Sequence changes in a nanobody against a nucleotidyl transferase domain

The target is a polymerase nucleotidyl transferase domain-containing protein from Burkholderiaceae, and the binder is a nanobody of 116 residues. Structures and binding outcomes alike are computed, not measured. Residues are numbered sequentially along each chain.

The target sequence is: MRPSEALARHRVEVLRILDAAGVQSVRVFGSVARGEDTEESDLDLWIDAPPGFTLLDLGRLIADLKELLGVPVDIGTGFRTQRIADDVARDAKPLRVWLASMADGEGNAT

The starting nanobody sequence is: EVKLVESGGGLVQPGGSLRLSCAASGSISRFVILGWYRQTPGKQRDLVADIFRSGSAFYGDSVKGRFTISRDNTKNTVYLQMNSLKPEDTAVYYCYGKNSGGDDYWGQGTQVTVSS

A model of the two together, with the target as the first chain:
Amino acid sequence: MRPSEALARHRVEVLRILDAAGVQSVRVFGSVARGEDTEESDLDLWIDAPPGFTLLDLGRLIADLKELLGVPVDIGTGFRTQRIADDVARDAKPLRVWLASMADGEGNAT
Amino acid sequence: EVKLVESGGGLVQPGGSLRLSCAASGSISRFVILGWYRQTPGKQRDLVADIFRSGSAFYGDSVKGRFTISRDNTKNTVYLQMNSLKPEDTAVYYCYGKNSGGDDYWGQGTQVTVSS
């Protein structure tokens, strides 16, 4: 299953996992954001880490999403990835906007 | 085959507390989401709380701050501690699980009645 399909299928649960982690600002980038993902693609997310968010919290979030979606998940934050931050600025879409476009079918012929 | 069985429901006065338990016949580690839903007659089941494998939890707005979900992997049990109960909390409470394959599992339900 492509990451985009898994994400759309589990949109409610994904948002609940993010809320449980205290993460409010999430963007999708990479092949999913470009509409180019394959069954071999990762789900690439960028978050603004909330206050007190640790690497352990990040690891838990990645694990919960990977278990739910059944696809590889990679999450960038401002702490680790200056080079990826430039790519995120070019491609990234707010996850909630992306999910809404998939539910409405506006970004994709259904 | 995994079965989910609820217990701990009953009649309680407003402001009281109850603790619900949900026992699984197999390992709860196979579930990526465990949780509680509730239903009043003629309405859809509403989410009360989810707990994820990591231990992170999500709560419905109407119960946030009053209810606490927890899990004990060694006992294959998930709990819902319900405090400061209100008449609006009256419902049948269902244990819920979702496995890694996306299959949903439901318990039989336990009645909680909050009566002034």

The starting design is modelled against two helical stretches of the target, one running from Arg9 to Ala20 and the other from Arg60 to Leu68. The surface is strongly charged, with acidic Glu13, Asp19, Asp64 and Glu67 interspersed with basic Arg9, Arg16 and Arg60. In CDR1 of the binder, Val32 lies against target Glu67 and Leu68, and Ile33 against Glu13. In CDR2, Asp50 forms a salt bridge with target Arg16 and Arg53 forms one with Glu67; Phe52 covers Arg16, Ile17 and Ala20, Ser54 hydrogen-bonds to Asp64, and Phe58 rests on Arg16 and Asp19. In CDR3, Lys98 pairs with target Glu13. Framework residues Tyr37 and Leu47 also meet Arg16. This is the first working design.

The first variant is Ile33Leu/Ser56Thr/Phe58Leu. Ile33 touches target Glu13, Ser56 makes only slight contact with Ala20 and Asp64, and Phe58 covers Arg16 and Asp19. Together the substitutions are predicted to weaken binding greatly, and the working design stands. No reliable placement is predicted for the variant, so its contacts cannot explain the loss, nor can any one substitution be blamed.

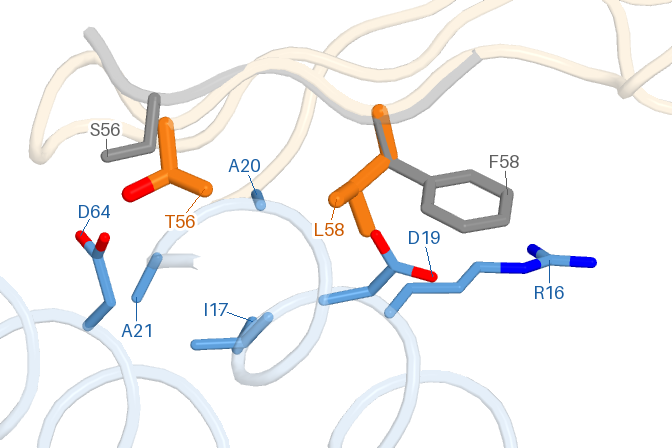
Phe58Leu and Ser56Thr near target residues Arg16, Ile17, Asp19, Ala20, Ala21 and Asp64, with old side chains gray, new ones orange and the target blue. In every panel, a dashed line is a polar contact in that particular model; a bond that most other predictions lack is treated as absent in the text.

The next variant is Val32Ala, in CDR1, where Val32 rests against target Glu67 and Leu68. This substitution is predicted to strengthen binding by a large margin and is carried forward. Ala32 keeps both contacts, while Phe52 now also reaches Asp64, the Arg53 backbone hydrogen-bonds to Asp64, and Ser100 hydrogen-bonds to Glu67. The smaller side chain may let the surrounding loops settle closer to the target.

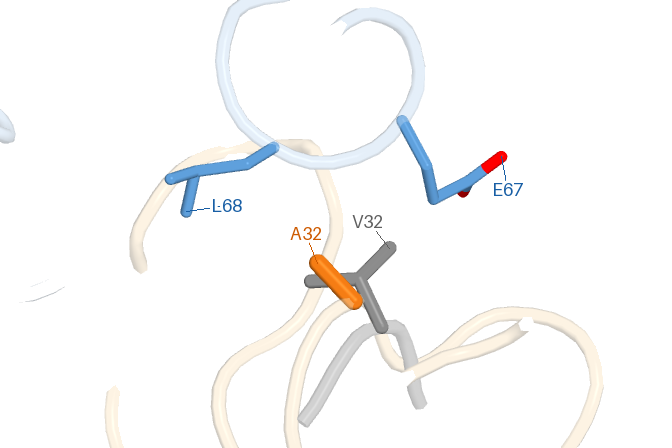
Val32Ala beside target residues Glu67 and Leu68.

Phe52Ile alters the centre of CDR2, where Phe52 lies over target Arg16, Ile17, Ala20 and Asp64. The variant is expected to reduce affinity, plainly though not drastically, and is set aside. The nanobody shifts on the target, leaving Ile52 against Ile17 and Glu67. Ser56 gains a hydrogen bond to Asp64, but the one from Tyr37 to Arg16 is lost. The likely reason is that isoleucine lacks the broad aromatic face of phenylalanine.

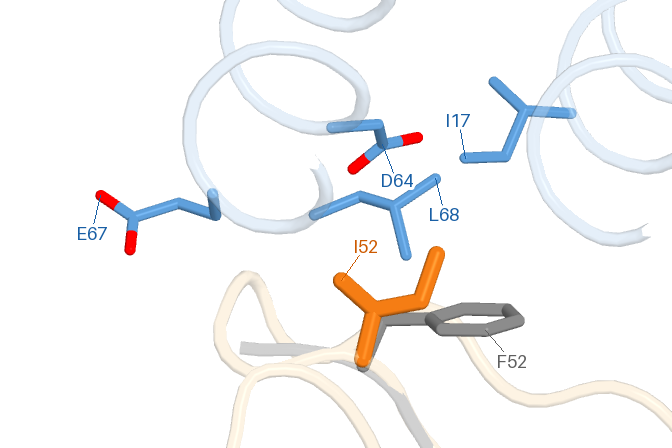
Phe52Ile with target residues Ile17, Asp64, Glu67 and Leu68, the old binder laid onto the new pose.

Three positions change in Ala32Gln/Phe52Gly/Phe58Tyr. Ala32 touches target Glu67 and Leu68, Phe52 covers Arg16, Ile17, Ala20 and Asp64, and Phe58 meets Arg16 and Asp19. Predicted binding is much weaker, and the working design is kept. The modelled complex is too uncertain to yield contacts. Glycine removes the whole side chain at position 52, which probably contributes, but the three effects cannot be separated.

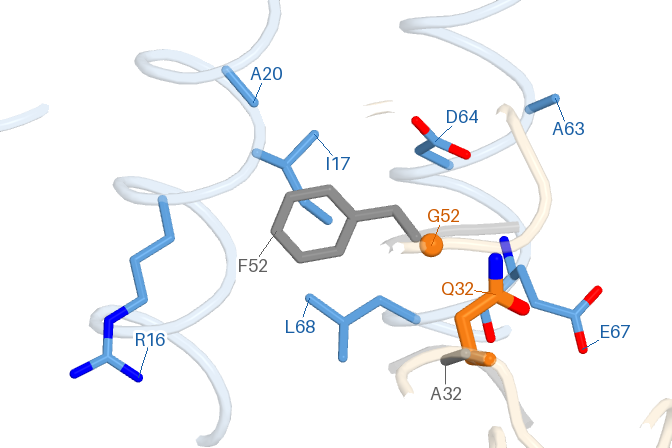
Ala32Gln and Phe52Gly near target residues Arg16, Ile17, Ala20, Ala63, Asp64, Glu67 and Leu68.

Phe52Met returns to the same CDR2 position, again replacing the aromatic ring that spans target Arg16, Ile17, Ala20 and Asp64. This variant is predicted to weaken binding severely, so Phe52 remains. Met52 touches Ile17, Asp64 and Glu67, but contact with Arg16 and Ala20 is gone, and elsewhere Arg53 loses its salt bridge with Glu67. Methionine is flexible and not aromatic, and so is probably a poor stand-in for phenylalanine here.

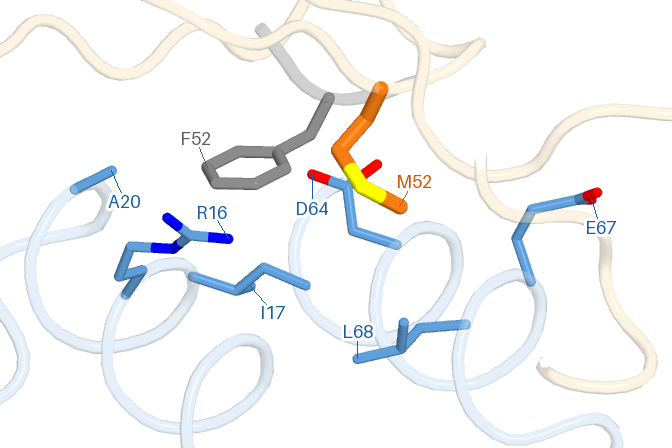
Phe52Met near target residues Arg16, Ile17, Ala20, Asp64, Glu67 and Leu68.

In Ser54Asp, also in CDR2, the residue replaced lies against target Arg60 and hydrogen-bonds to Asp64 through both its side chain and its backbone. Affinity is expected to fall sharply, and the substitution is not kept. The model gives no trustworthy position for the altered complex. Aspartate is larger than serine and brings a negative charge towards the negative Asp64, which is a plausible cause.

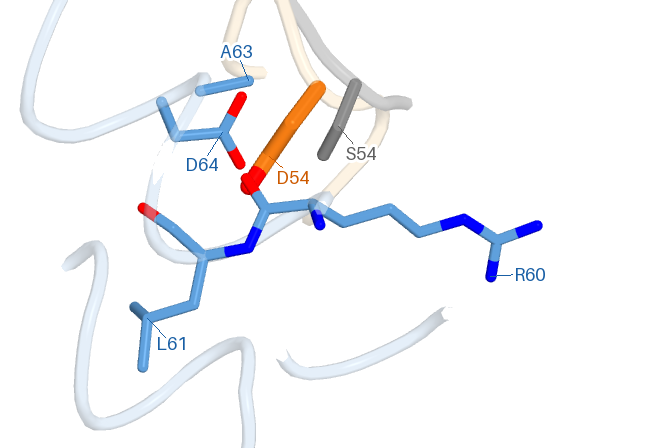
Ser54Asp near target residues Arg60, Leu61, Ala63 and Asp64.

Ala57Tyr places a large aromatic residue in CDR2 where Ala57 only grazes target Ala20. The variant is predicted to bind far more weakly, and the working design is unchanged. No dependable arrangement emerges from the model; the simplest inference is that tyrosine is too bulky for this spot.

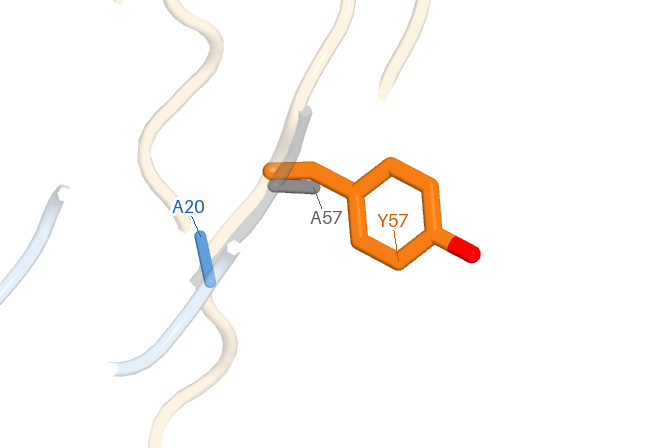
Ala57Tyr beside target residue Ala20.

Asp104Glu lengthens an acidic side chain in CDR3 that has no steady contact with the target. It is predicted to strengthen binding, a clear gain, and joins the working design. Lys98 gains a hydrogen bond to target His10, yet Glu104 itself comes near Glu13, which carries the same charge. The contacts therefore explain the improvement only in part.

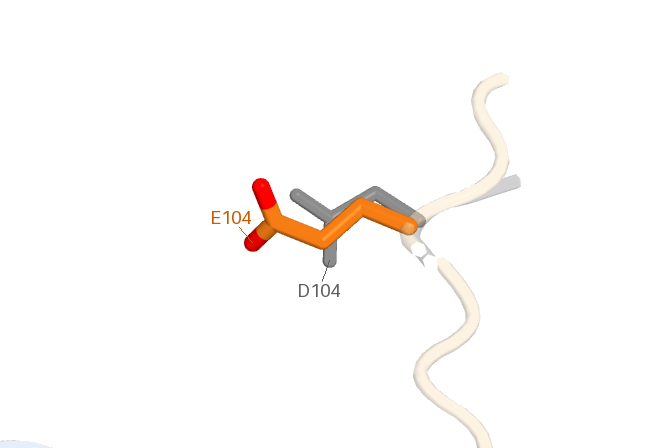
Asp104Glu in CDR3, with no target residue close enough to be drawn.

Ala32Val restores the starting residue at position 32, where alanine touches target Glu67 and Leu68. The reversal is expected to reduce affinity greatly, and Ala32 is retained. Val32 keeps Glu67 but not Leu68, while Ile33 loses contact with Leu68 and Phe52 with Asp64. This agrees with the earlier change in the opposite direction: the slightly larger side chain seems to disturb its neighbours.

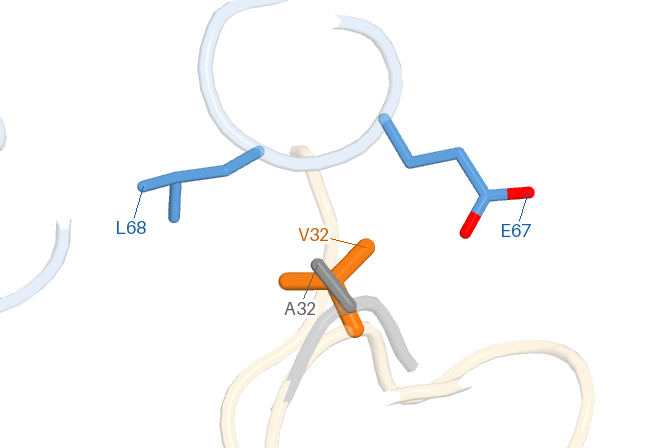
Ala32Val beside target residues Glu67 and Leu68.

Gly102Leu adds a bulky hydrophobic side chain to CDR3 at a glycine in slight contact with target Arg9 and His10. Binding is predicted to weaken markedly, and Gly102 stays. The model cannot settle on a placement for the variant. Leucine's added bulk beside two polar residues is a reasonable suspect.

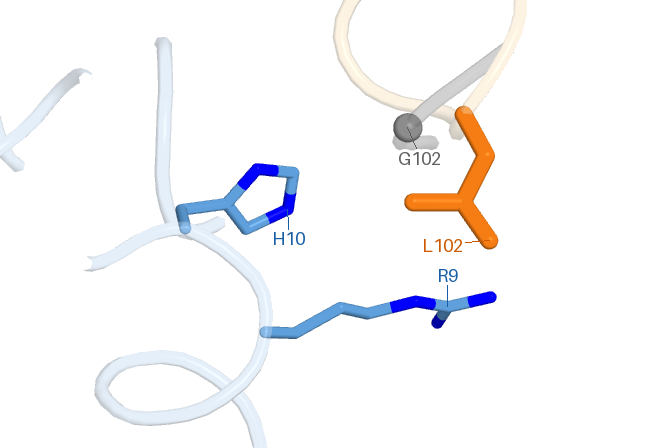
Gly102Leu near target residues Arg9 and His10.

The variant Ser54Asn/Ala57Ser/Gly102Ala makes three modest enlargements. Ser54 rests on target Arg60 and hydrogen-bonds to Asp64, Ala57 lightly touches Ala20, and Gly102 lightly touches Arg9 and His10. The combination is predicted to be far weaker in binding, and none of it is carried forward. With no firm pose, the cause stays open; added size at one or more of these positions may be responsible.

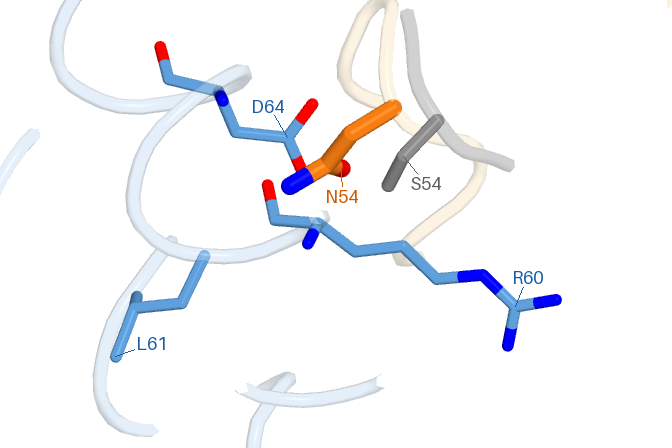
Ser54Asn near target residues Arg60, Leu61 and Asp64.

Asp50Gln/Ser54Asn/Lys98Val changes three polar contact residues. Asp50 forms a salt bridge with target Arg16, Ser54 hydrogen-bonds to Asp64, and Lys98 pairs with Glu13 and hydrogen-bonds to His10. A steep loss of affinity is expected, and the working design persists. The complex is not confidently modelled. Glutamine and valine carry no charge and cannot form those two salt bridges, a likely but unisolated cause.

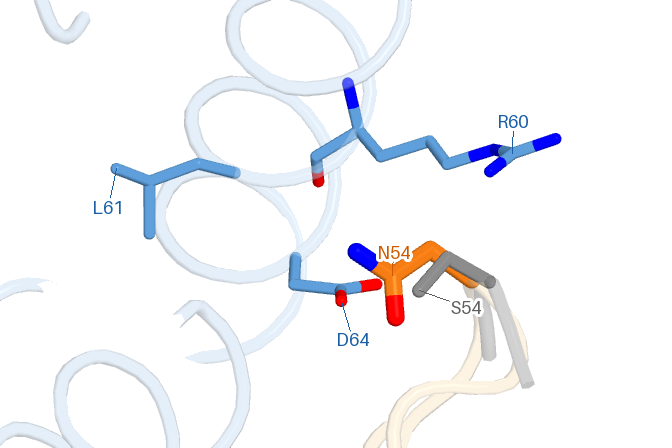
Ser54Asn, from the variant that also changes Asp50 and Lys98, near target residues Arg60, Leu61 and Asp64.

Ser54Gln tests a longer, uncharged side chain at the serine that touches target Arg60 and hydrogen-bonds to Asp64. It too is predicted to weaken binding heavily, and Ser54 is kept. The pose is again unreliable. Because glutamine is neutral, charge cannot be the whole problem at this position; size probably matters as well.

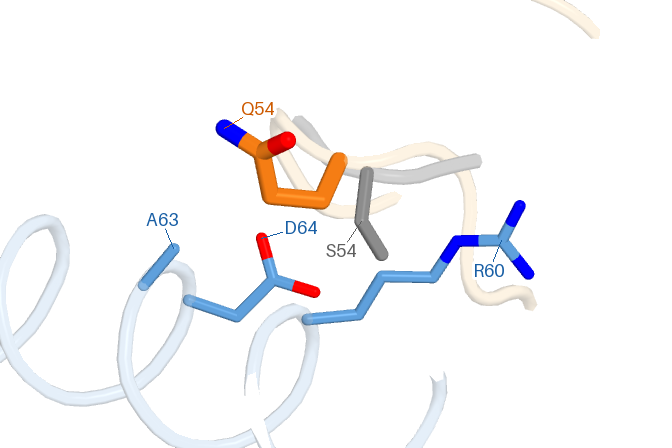
Ser54Gln near target residues Arg60, Ala63 and Asp64.

Ile33Val/Arg53Ser/Phe58Tyr spans CDR1 and CDR2. Ile33 touches target Glu13 and Leu68, Arg53 lies against Glu67, and Phe58 covers Arg16 and Asp19. The combination is predicted to strengthen binding, again a clear gain, and becomes the working design. Val33 keeps Glu13, Tyr58 keeps both its contacts, and Ser53 hydrogen-bonds to Asp64 through side chain and backbone while still touching Glu67. Ser56 also gains a hydrogen bond to Asp64, and Lys98 one to the backbone of Arg9. The small polar serine probably suits this acidic patch, though the three contributions are not separated.

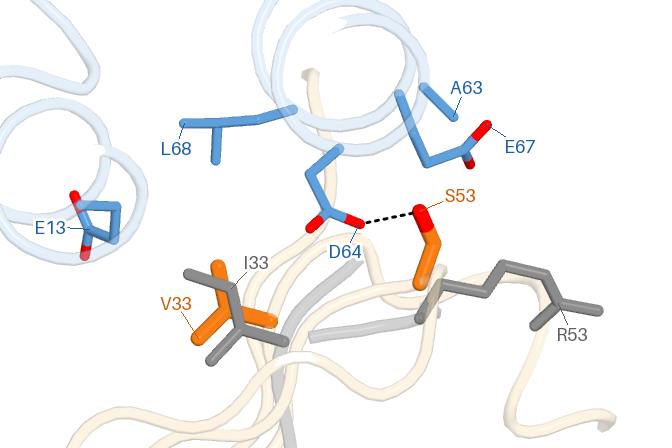
Arg53Ser and Ile33Val near target residues Glu13, Ala63, Asp64, Glu67 and Leu68.

Ser56Asp changes the CDR2 serine that now hydrogen-bonds to target Asp64. This variant is expected to reduce affinity severely, and Ser56 remains. Asp56 sits close to Asp64, and repulsion between the two negative charges is the likely reason.

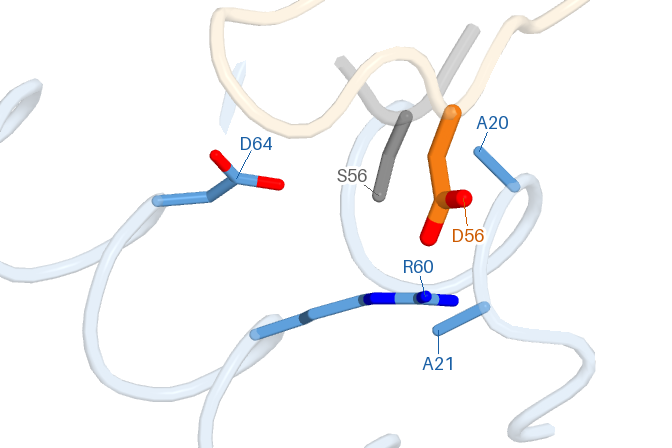
Ser56Asp near target residues Ala20, Ala21, Arg60 and Asp64.

Ser54Asp is tried again, now with Ser53 and Tyr58 in place. As before, Ser54 touches target Arg60 and hydrogen-bonds to Asp64. The variant is once more predicted to weaken binding greatly, so the serine stays. No sound pose is found, and the new surroundings do not rescue the larger, negatively charged side chain.

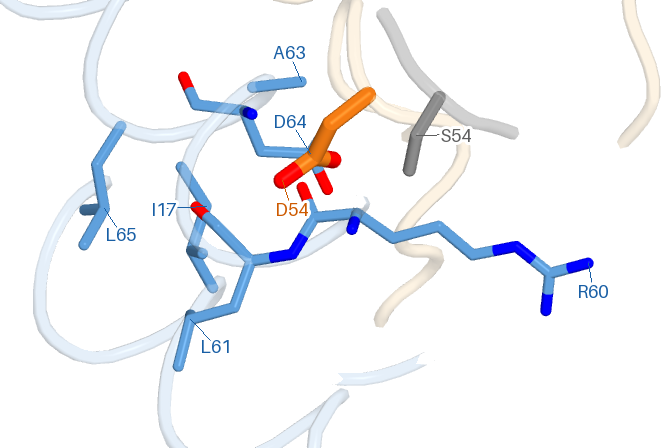
Ser54Asp near target residues Ile17, Arg60, Leu61, Ala63, Asp64 and Leu65.

Ala32Phe/Lys98Tyr/Gly101Trp introduces three aromatic residues. Ala32 touches target Glu67 and Leu68; Lys98 forms a salt bridge with Glu13 and hydrogen-bonds to His10 and the Arg9 backbone; Gly101 hydrogen-bonds to Arg9 through its own backbone. Predicted binding drops sharply, and the working design is unaltered. The model shows no stable contacts to compare. Loss of the lysine charge and crowding at position 32 are both plausible, but neither is isolated.

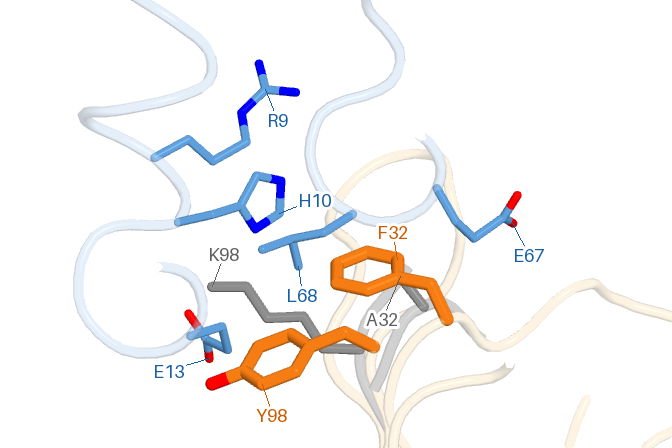
Lys98Tyr and Ala32Phe near target residues Arg9, His10, Glu13, Glu67 and Leu68.

Ser29Val lies at the edge of CDR1, where Ser29 just reaches target Glu67. Predicted affinity is essentially unchanged, and the working design keeps its serine. Val29 has no steady contact with the target, while neighbouring Arg30 gains a salt bridge with Glu67. The lost and gained contacts may roughly offset each other.

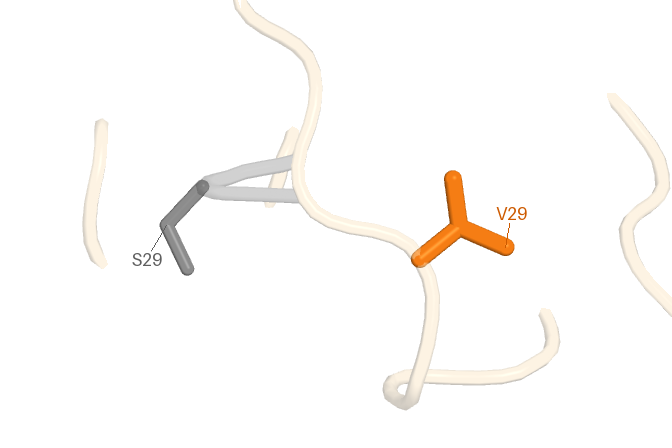
Ser29Val in CDR1, the old binder laid onto the new pose, with no target residue close enough to be drawn.

The best design overall carries Val32Ala, Asp104Glu and Ile33Val/Arg53Ser/Phe58Tyr, and is predicted to bind far more strongly than the starting nanobody.

Its sequence is: EVKLVESGGGLVQPGGSLRLSCAASGSISRFAVLGWYRQTPGKQRDLVADIFSSGSAYYGDSVKGRFTISRDNTKNTVYLQMNSLKPEDTAVYYCYGKNSGGDEYWGQGTQVTVSS

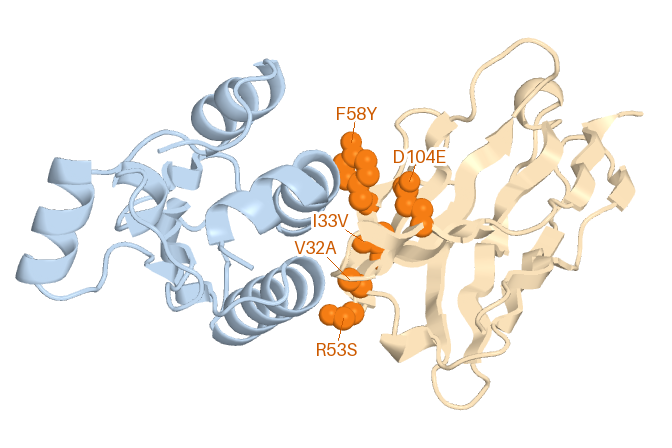
The whole complex, with the target pale blue, the binder pale orange, and the side chains that differ from the start as orange spheres.

For this target, the predictions favor a binder whose CDR2 carries much of the interface. Position 52 wants phenylalanine, whose ring covers target Arg16, Ile17 and Asp64; isoleucine and methionine are each predicted to be worse. Position 54 wants serine, since aspartate and glutamine each fail alone and asparagine fails in combinations. Serine at 56 also suits Asp64, where aspartate does not. Position 53 accepts serine and position 58 tyrosine, but their gain came jointly with valine at 33. In CDR1, position 32 wants alanine: valine is clearly worse, and larger residues appear only in failed combinations.

Charge should be matched to the surface. Asp50 facing target Arg16, and Lys98 facing Glu13, are worth keeping, although their replacements were tried only alongside other changes. Near Asp64, added negative charge is best avoided, as is bulk at positions 57 and 102. Glutamate at 104 is favored, for reasons the contacts leave partly open.